# Tuning a minibinder against a 4'-phosphopantetheinyl transferase

The target is a Bacteroidota protein of the 4'-phosphopantetheinyl transferase superfamily, possibly a single domain of it. Its site is a stretch of β-sheet with an exposed edge strand and flanking loops.

Target sequence: MVYNGIRKPFLECQTYNISISHSHDLTSVLLSSKHKVGIDLEYMSHQIHRVAHKFINEKEYITSDAGLQRLHLYIHWCAKEALYKICDKQDINFKQNLTILPFEVASEGTITGYVDNRFGHDEFLLHYSTYDGYVIVWCKK

The starting binder, 80 residues long: MRRRRRRRRRKIIKFIKKNLKELLKFAKDDYDAIIFIFYHNFSLIAVIIRGKDKIRVFHISAKDDDDLTVEKIIKVLKKQ

Computed backbone of the complex, before any changes:
Amino acid sequence: MVYNGIRKPFLECQTYNISISHSHDLTSVLLSSKHKVGIDLEYMSHQIHRVAHKFINEKEYITSDAGLQRLHLYIHWCAKEALYKICDKQDINFKQNLTILPFEVASEGTITGYVDNRFGHDEFLLHYSTYDGYVIVWCKK
Amino acid sequence: MRRRRRRRRRKIIKFIKKNLKELLKFAKDDYDAIIFIFYHNFSLIAVIIRGKDKIRVFHISAKDDDDLTVEKIIKVLKKQ
């Protein structure tokens, strides 16, 4: 029976925050009871430079070092996928709405990204790591 | 090969959903988040996050799909 047309909101389950990503032979799961989260895991199997123009904007720095450029692009791609997820996939074009601040690529590190869309401006600290041909990027808010 | 990976991926998701409350207990107390990275053989890495730091990294080995249980994961995580 519904009192005053109001349902009992406490009957819904406790909320939790989860982000999942699959690529090749790995599955990553990021869990938090406190924070919104986003994670992306990518096996570097594609010629990502051929599509970089679709997601890299003029504010972003990509190394000219031929040996590191592919990894640098994948980190940007994975970071933008993680941002897309933590923002609930709302009003986001990777090139126009997401920017990863310049950083020098390494095997792991912490980077800053921001989202600019109709909901405003948000900044995120993201963490990346590499493993066996994979790139993993995660963030929490 | 694709079918095998897809089937294993489904098992991992089912495992997480089934055991979510117990896994979240470790994310609730002193931790901000937990990352699990599952390999194709159900071996995994668990990374405990506090603030912006990775404060603990655990390796949990499994011989097959049946060897990985939530009890085994919690036992390893409780060792510190």

The binder's first strand pairs with the target's Thr27, Val29 and Leu31, while its first helix lies alongside. Each mutant is compared with the parent sequence, the best design up to that point. All structures, and every gain, loss or tie, are computed estimates rather than measurements.

## I13F + D32L

With I13F + D32L, the complex is predicted to be about as stable as before. Binder position 13 makes no steady contact either way. Leu32 gives up the aspartate's salt bridges to target Lys34 and Lys140 and, in a shifted pose, replaces binder Ile34 as the backbone partner of target Leu31. A new salt bridge from binder Asp29 to target Lys34 may compensate. The parent stays.

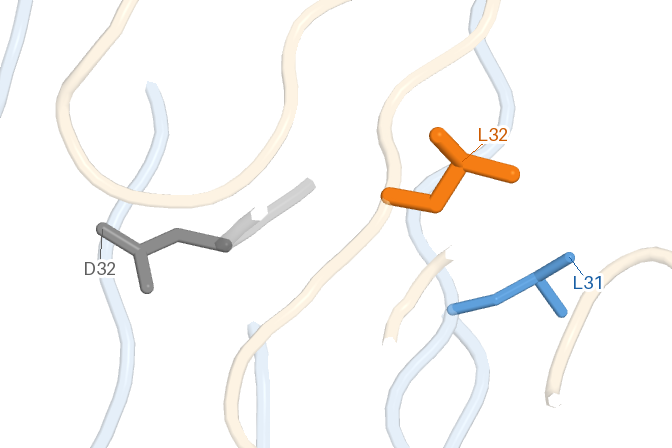
D32L beside target Leu31, with the old binder overlaid on the new pose, the old side chain gray, the new one orange and the target blue. Only one of the repeated predictions is pictured each time, with dashes for its possible hydrogen bonds; some don't hold up in repeat predictions, and the text doesn't count them.

## I13Y + L20K + A33Q

The computed effect of I13Y + L20K + A33Q is a reduction in binding. Tyr13 only grazes target Ile20. Lys20 keeps the leucine's contact with target Tyr16 but loses Leu31, while Gln33 reaches target Leu30 and Lys140, beyond the alanine's light touch. The pose shifts, and polar groups may be poorly suited to these leucine-lined surfaces.

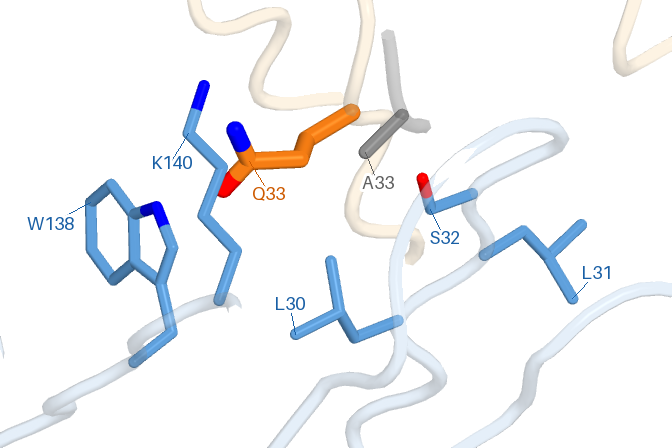
A33Q with target Leu30, Leu31, Ser32, Trp138 and Lys140.

## I13F + F38S

I13F + F38S is expected to leave the binder holding the target far less tightly. Phe13 now packs against target Ile20, Thr27 and Val29, and Ser38 retains the backbone bond to Thr27. However, binder Arg5 and Ile12 lose their target contacts. Removing the ring at 38 may unsettle the helix, though that replacement is not tested alone.

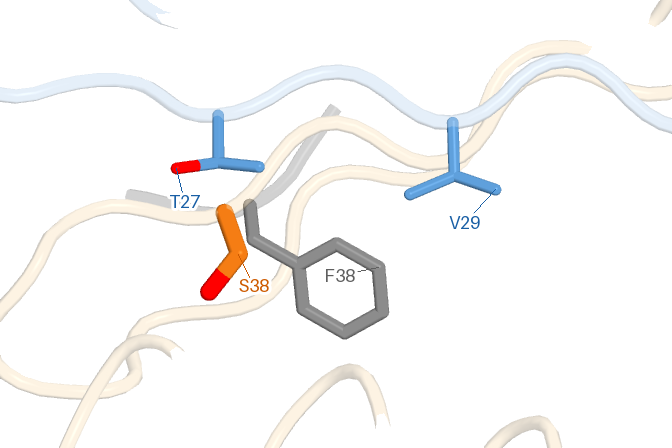
F38S with target Thr27 and Val29.

## D32I + F36Q + Y39S

The D32I + F36Q + Y39S mutant engages the target less strongly in the model. Ile32 trades the salt bridges for pairing with target Leu31. Gln36 pairs with target Thr27 where the phenylalanine paired with Val29, suggesting that the strand slips by two residues. Ser39 loses the tyrosine's hold on target Leu26 and Tyr131.

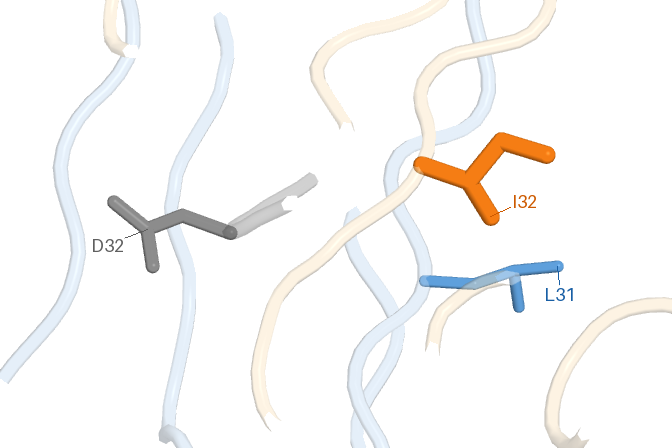
D32I beside target Leu31, with the old binder overlaid on the new pose.

## K17E + K28G + A33I

K17E + K28G + A33I makes the binder stickier, according to the prediction. Where the alanine only brushed the surface, Ile33 packs on target Leu30 and Trp138. Its branched, nonpolar side chain suits both a β-strand and these hydrophobic neighbors. Glu17 gains contact with target Phe10 and Leu11, while Gly28 drops faint contacts with target Ser33 and Lys34.

The pose shifts and binder Arg5 loses its salt bridge to target Asp25. The credit cannot be divided among the replacements, and all three pass into the new parent sequence.

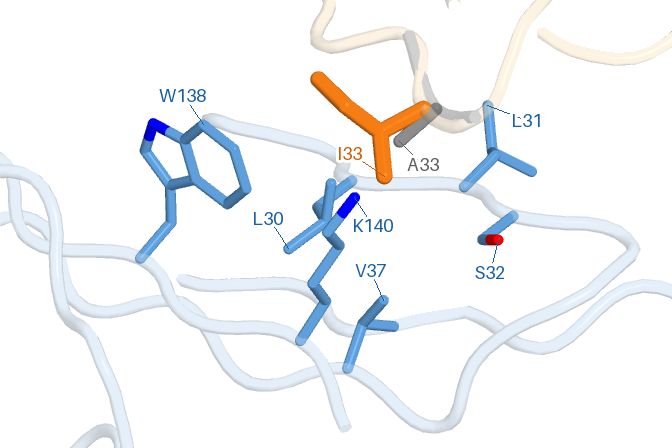
A33I with target Leu30, Leu31, Ser32, Val37, Trp138 and Lys140.

## L20S + L24P + I45V

The L20S + L24P + I45V mutant appears, by computation, to bind less strongly than this new parent. Binder Leu20 and Leu24 both packed on target Tyr16. Ser20 instead touches target Thr15 and forms a backbone hydrogen bond with Tyr16, while Pro24 scarcely reaches the tyrosine and loses Phe10. Val45 keeps target Tyr131 but loses Leu26. Reduced hydrophobic cover, plus a proline in the helix, could explain the decline.

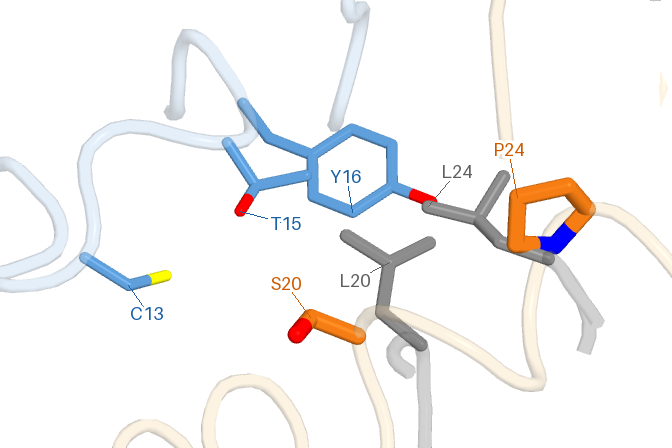
L20S and L24P near target Cys13, Thr15 and Tyr16, with the old binder overlaid on the new pose.

## L23V + A46R

If the binder acquires L23V + A46R, the complex is predicted to be more stable. Binder position 23 has no steady target contact before or after. Arg46 packs on target Tyr131, which the alanine did not reach; arginine's long chain and flat, charged tip are well suited to aromatic rings. Elsewhere, binder Arg5 gains a hydrogen bond to target His22. Both replacements are carried into the parent sequence.

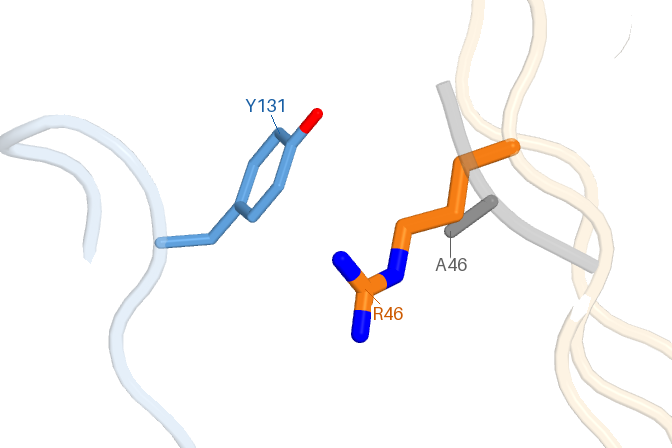
A46R beside target Tyr131.

## R5E + Y39S

The modelled effect of R5E + Y39S is a large loss of binding. Glu5 loses the arginine's hydrogen bond to target His22. Ser39 can neither cover target Leu26 nor reach Asp132, the tyrosine's hydrogen-bond partner. Neighboring binder His40 also loses bonds to the backbone of target His24 and Leu26, so this whole end of the interface seems to loosen.

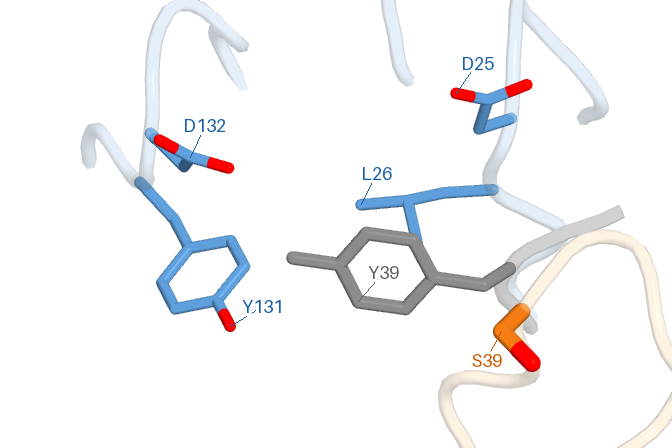
Y39S with target Asp25, Leu26, Tyr131 and Asp132.

## I13F + A27L

I13F + A27L probably leaves the binder less tightly attached in the model. Phe13 packs on target Ile20, which the isoleucine only skimmed, and binder position 27 remains without steady contact. The contacts do not explain this decline.

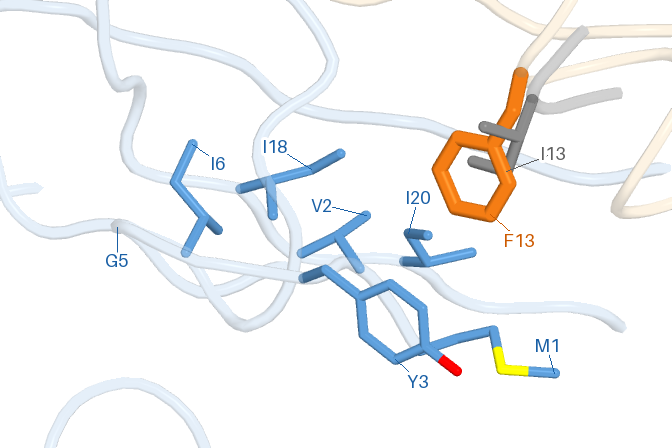
I13F among target Tyr3, Ile6, Ile18 and Ile20.

## R10E + I13F

The R10E + I13F mutant is computed to engage the target about as strongly as the parent, which is retained. Binder position 10 reverses its charge but makes no steady contact in either form. Phe13 packs on target Ile6, Arg7 and Ile20, a reminder that added contact need not raise predicted affinity.

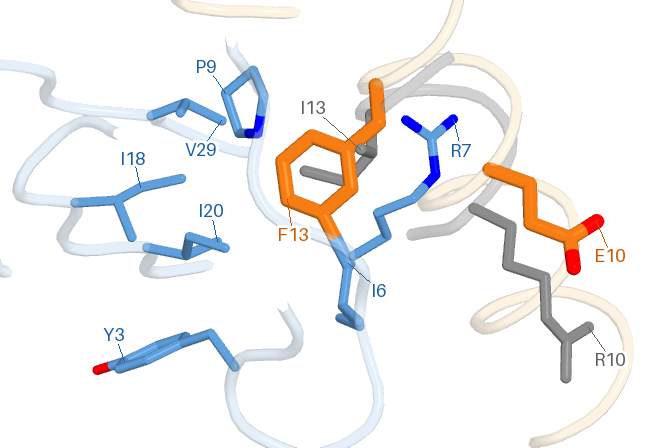
I13F and R10E near target Ile6, Arg7, Ile18 and Ile20.

## L24D + I37S

In the model, L24D + I37S renders the binder much less sticky. Asp24 turns a light touch on target Tyr16 into a hydrogen bond. Ser37 still contacts target Leu26 and adds a hydrogen bond to Ser28, while binder His40 loses its bond to the backbone of target His24. Polar groups must shed water to form such bonds, which may make them poor substitutes for hydrophobic side chains here.

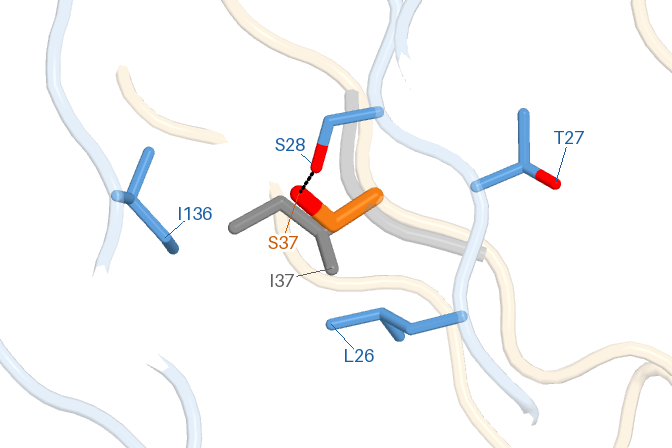
I37S with target Leu26, Thr27, Ser28 and Ile136.

## R5E + F36L + I37S

Predictions suggest that the R5E + F36L + I37S mutant binds far less strongly. Glu5 again barely reaches target His22. Leu36 preserves the backbone pairing with target Val29 but loses the ring's packing on Leu31, and Ser37 exchanges target Leu26 for Ser28. The strands stay paired, so side-chain fit seems to matter as well.

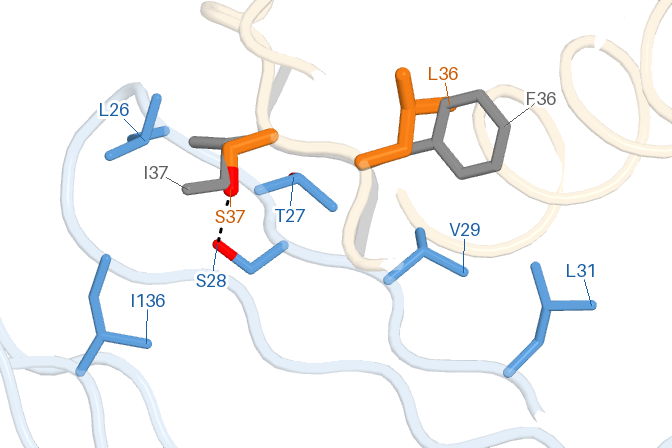
F36L and I37S with target Leu26, Ser28, Val29 and Leu31.

## I13F + D32L on the current parent

Given I13F + D32L, the current parent is expected to form a far less stable complex. Phe13 just brushes target Ile20. Leu32 loses the salt bridge to target Lys140 and takes over binder Ile34's pairing with target Leu31, while binder Arg5 leaves target His22.

The same pair was neutral in the starting design. Perhaps slipping the strand costs more once Ile33 and Arg46 have contacts that depend on its alignment.

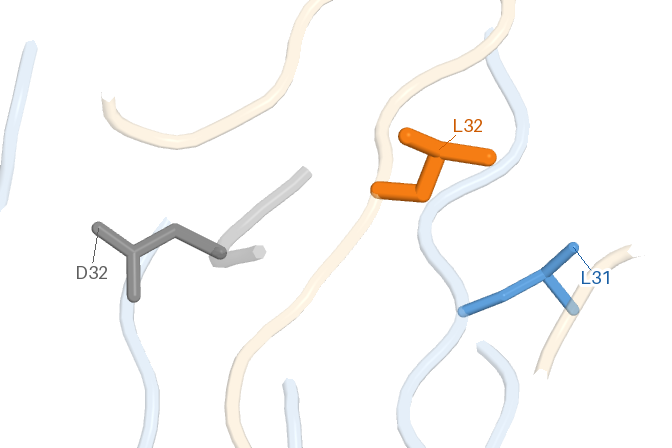
D32L beside target Leu31, with the old binder overlaid on the new pose.

## R9L + D32L + I37S

For R9L + D32L + I37S, the calculated effect is a steep drop in binding. The binder adopts a different pose, with Leu32 again paired to target Leu31 and the Lys140 salt bridge gone. Ser37 barely meets target Leu26, and binder position 9 swaps a faint contact with target Ile20 for one with Thr27. The altered pose may matter more than any single contact.

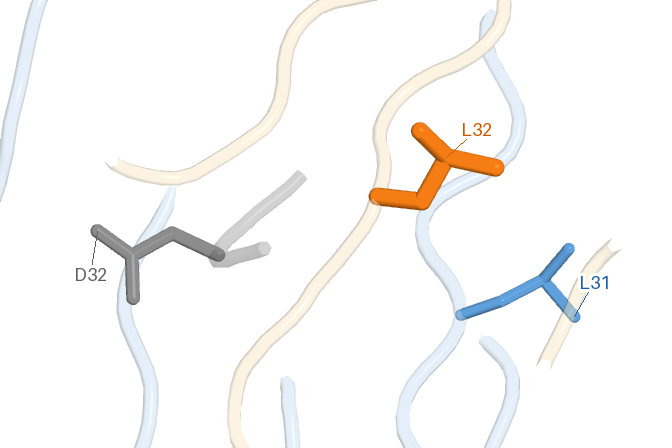
D32L and target Leu31, with the old binder superimposed on the new pose.

## R5Y + D29W + D32L

R5Y + D29W + D32L is predicted to leave the binder much more loosely bound. Tyr5 loses target His22, and Trp29 loses the aspartate's faint contact with target Lys34; neither ring finds a steady partner. Leu32 once more pairs with target Leu31 in a different pose, suggesting that binder Asp32 helps set the strand's alignment.

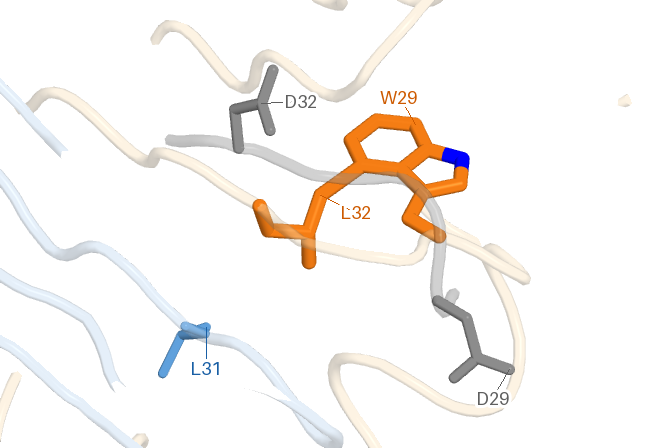
D32L and D29W, shown with target Leu31 and the old binder overlaid on the new pose.

## R9H + L20M + I34L

The R9H + L20M + I34L mutant engages the target far less strongly in the calculation. His9, like the arginine, hardly touches target Ile20. Leu34 keeps the backbone bond to target Leu31 and adds packing there, but Met20 loses target Tyr16, and binder His40 loses its bond to target His24. These modest changes do not fully explain so large a drop.

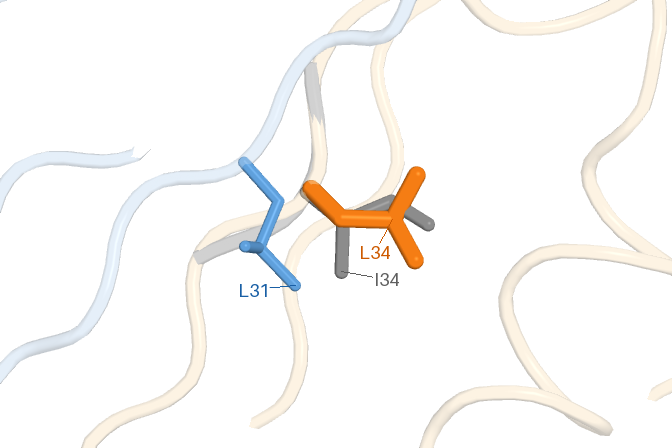
I34L beside target Leu31.

## L24A + Y31E + R50L

L24A + Y31E + R50L sharply lowers the binder's predicted stickiness. Ala24 packs on target Tyr16, and Leu50 touches target Trp138 as the arginine did, though without a positive charge to offer the ring. Glu31 loses the tyrosine's light contacts with target Tyr16, Ser33 and Lys34. Binder Arg5 and His40 also lose hydrogen bonds, so the cause is hard to localize.

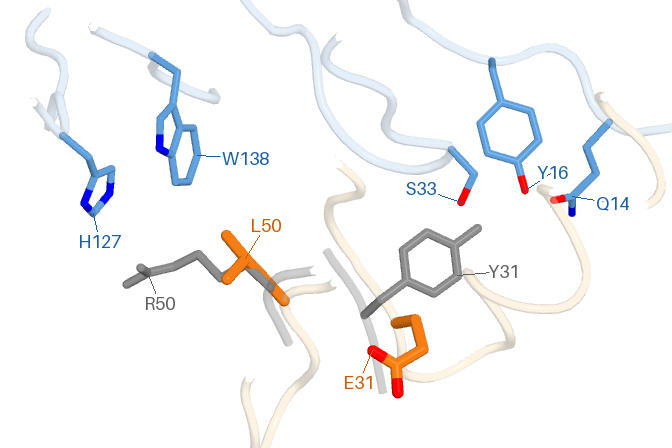
R50L and Y31E with target Tyr16, Ser33, His127 and Trp138.

## What this target wants from a binder

The best design carries K17E + L23V + K28G + A33I + A46R. It is predicted to bind far better than the starting design, with a confidently modelled interface.

Final sequence: MRRRRRRRRRKIIKFIEKNLKEVLKFAGDDYDIIIFIFYHNFSLIRVIIRGKDKIRVFHISAKDDDDLTVEKIIKVLKKQ

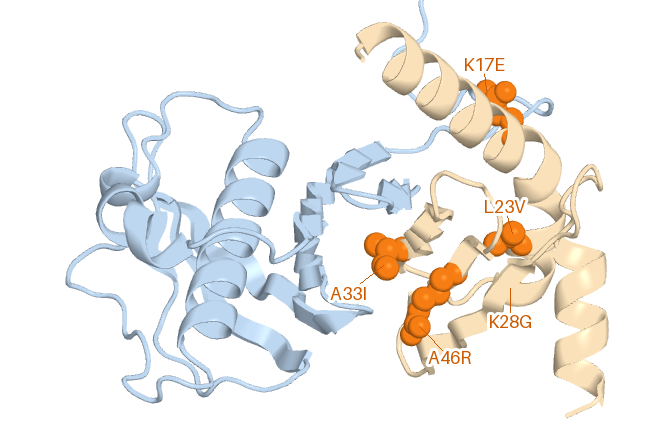
The final complex, with the target pale blue, the binder pale orange and the side chains that differ from the start as orange spheres.

The predictions favor a well-aligned strand, with binder Ile34, Phe36 and Phe38 pairing through their backbones with target Leu31, Val29 and Thr27. Between them, branched hydrophobic side chains suit the sheet: binder Ile33 and Ile35 on target Leu30 and Trp138, and Ile37 on Leu26.

Polar contacts are favored at the strand's ends. Binder Asp32 meets target Lys140 at one end, while at the other binder Tyr39 bonds to target Asp132 and binder His40 to the backbone around target Asp25. Binder Arg46 and Arg50 lie against target Tyr131 and Trp138. On the helix, the models favor Arg5 at target His22 and aliphatic residues at 12, 16 and 20, facing target Thr27, Val29 and Tyr16.

The predictions argue against serine at binder positions 37 to 39, losing Arg5, and hydrophobic replacements of Asp32, which repeatedly accompany a displaced strand. An aromatic at 13 brings no predicted gain. Because every mutant combines replacements, these preferences for individual positions remain inferences.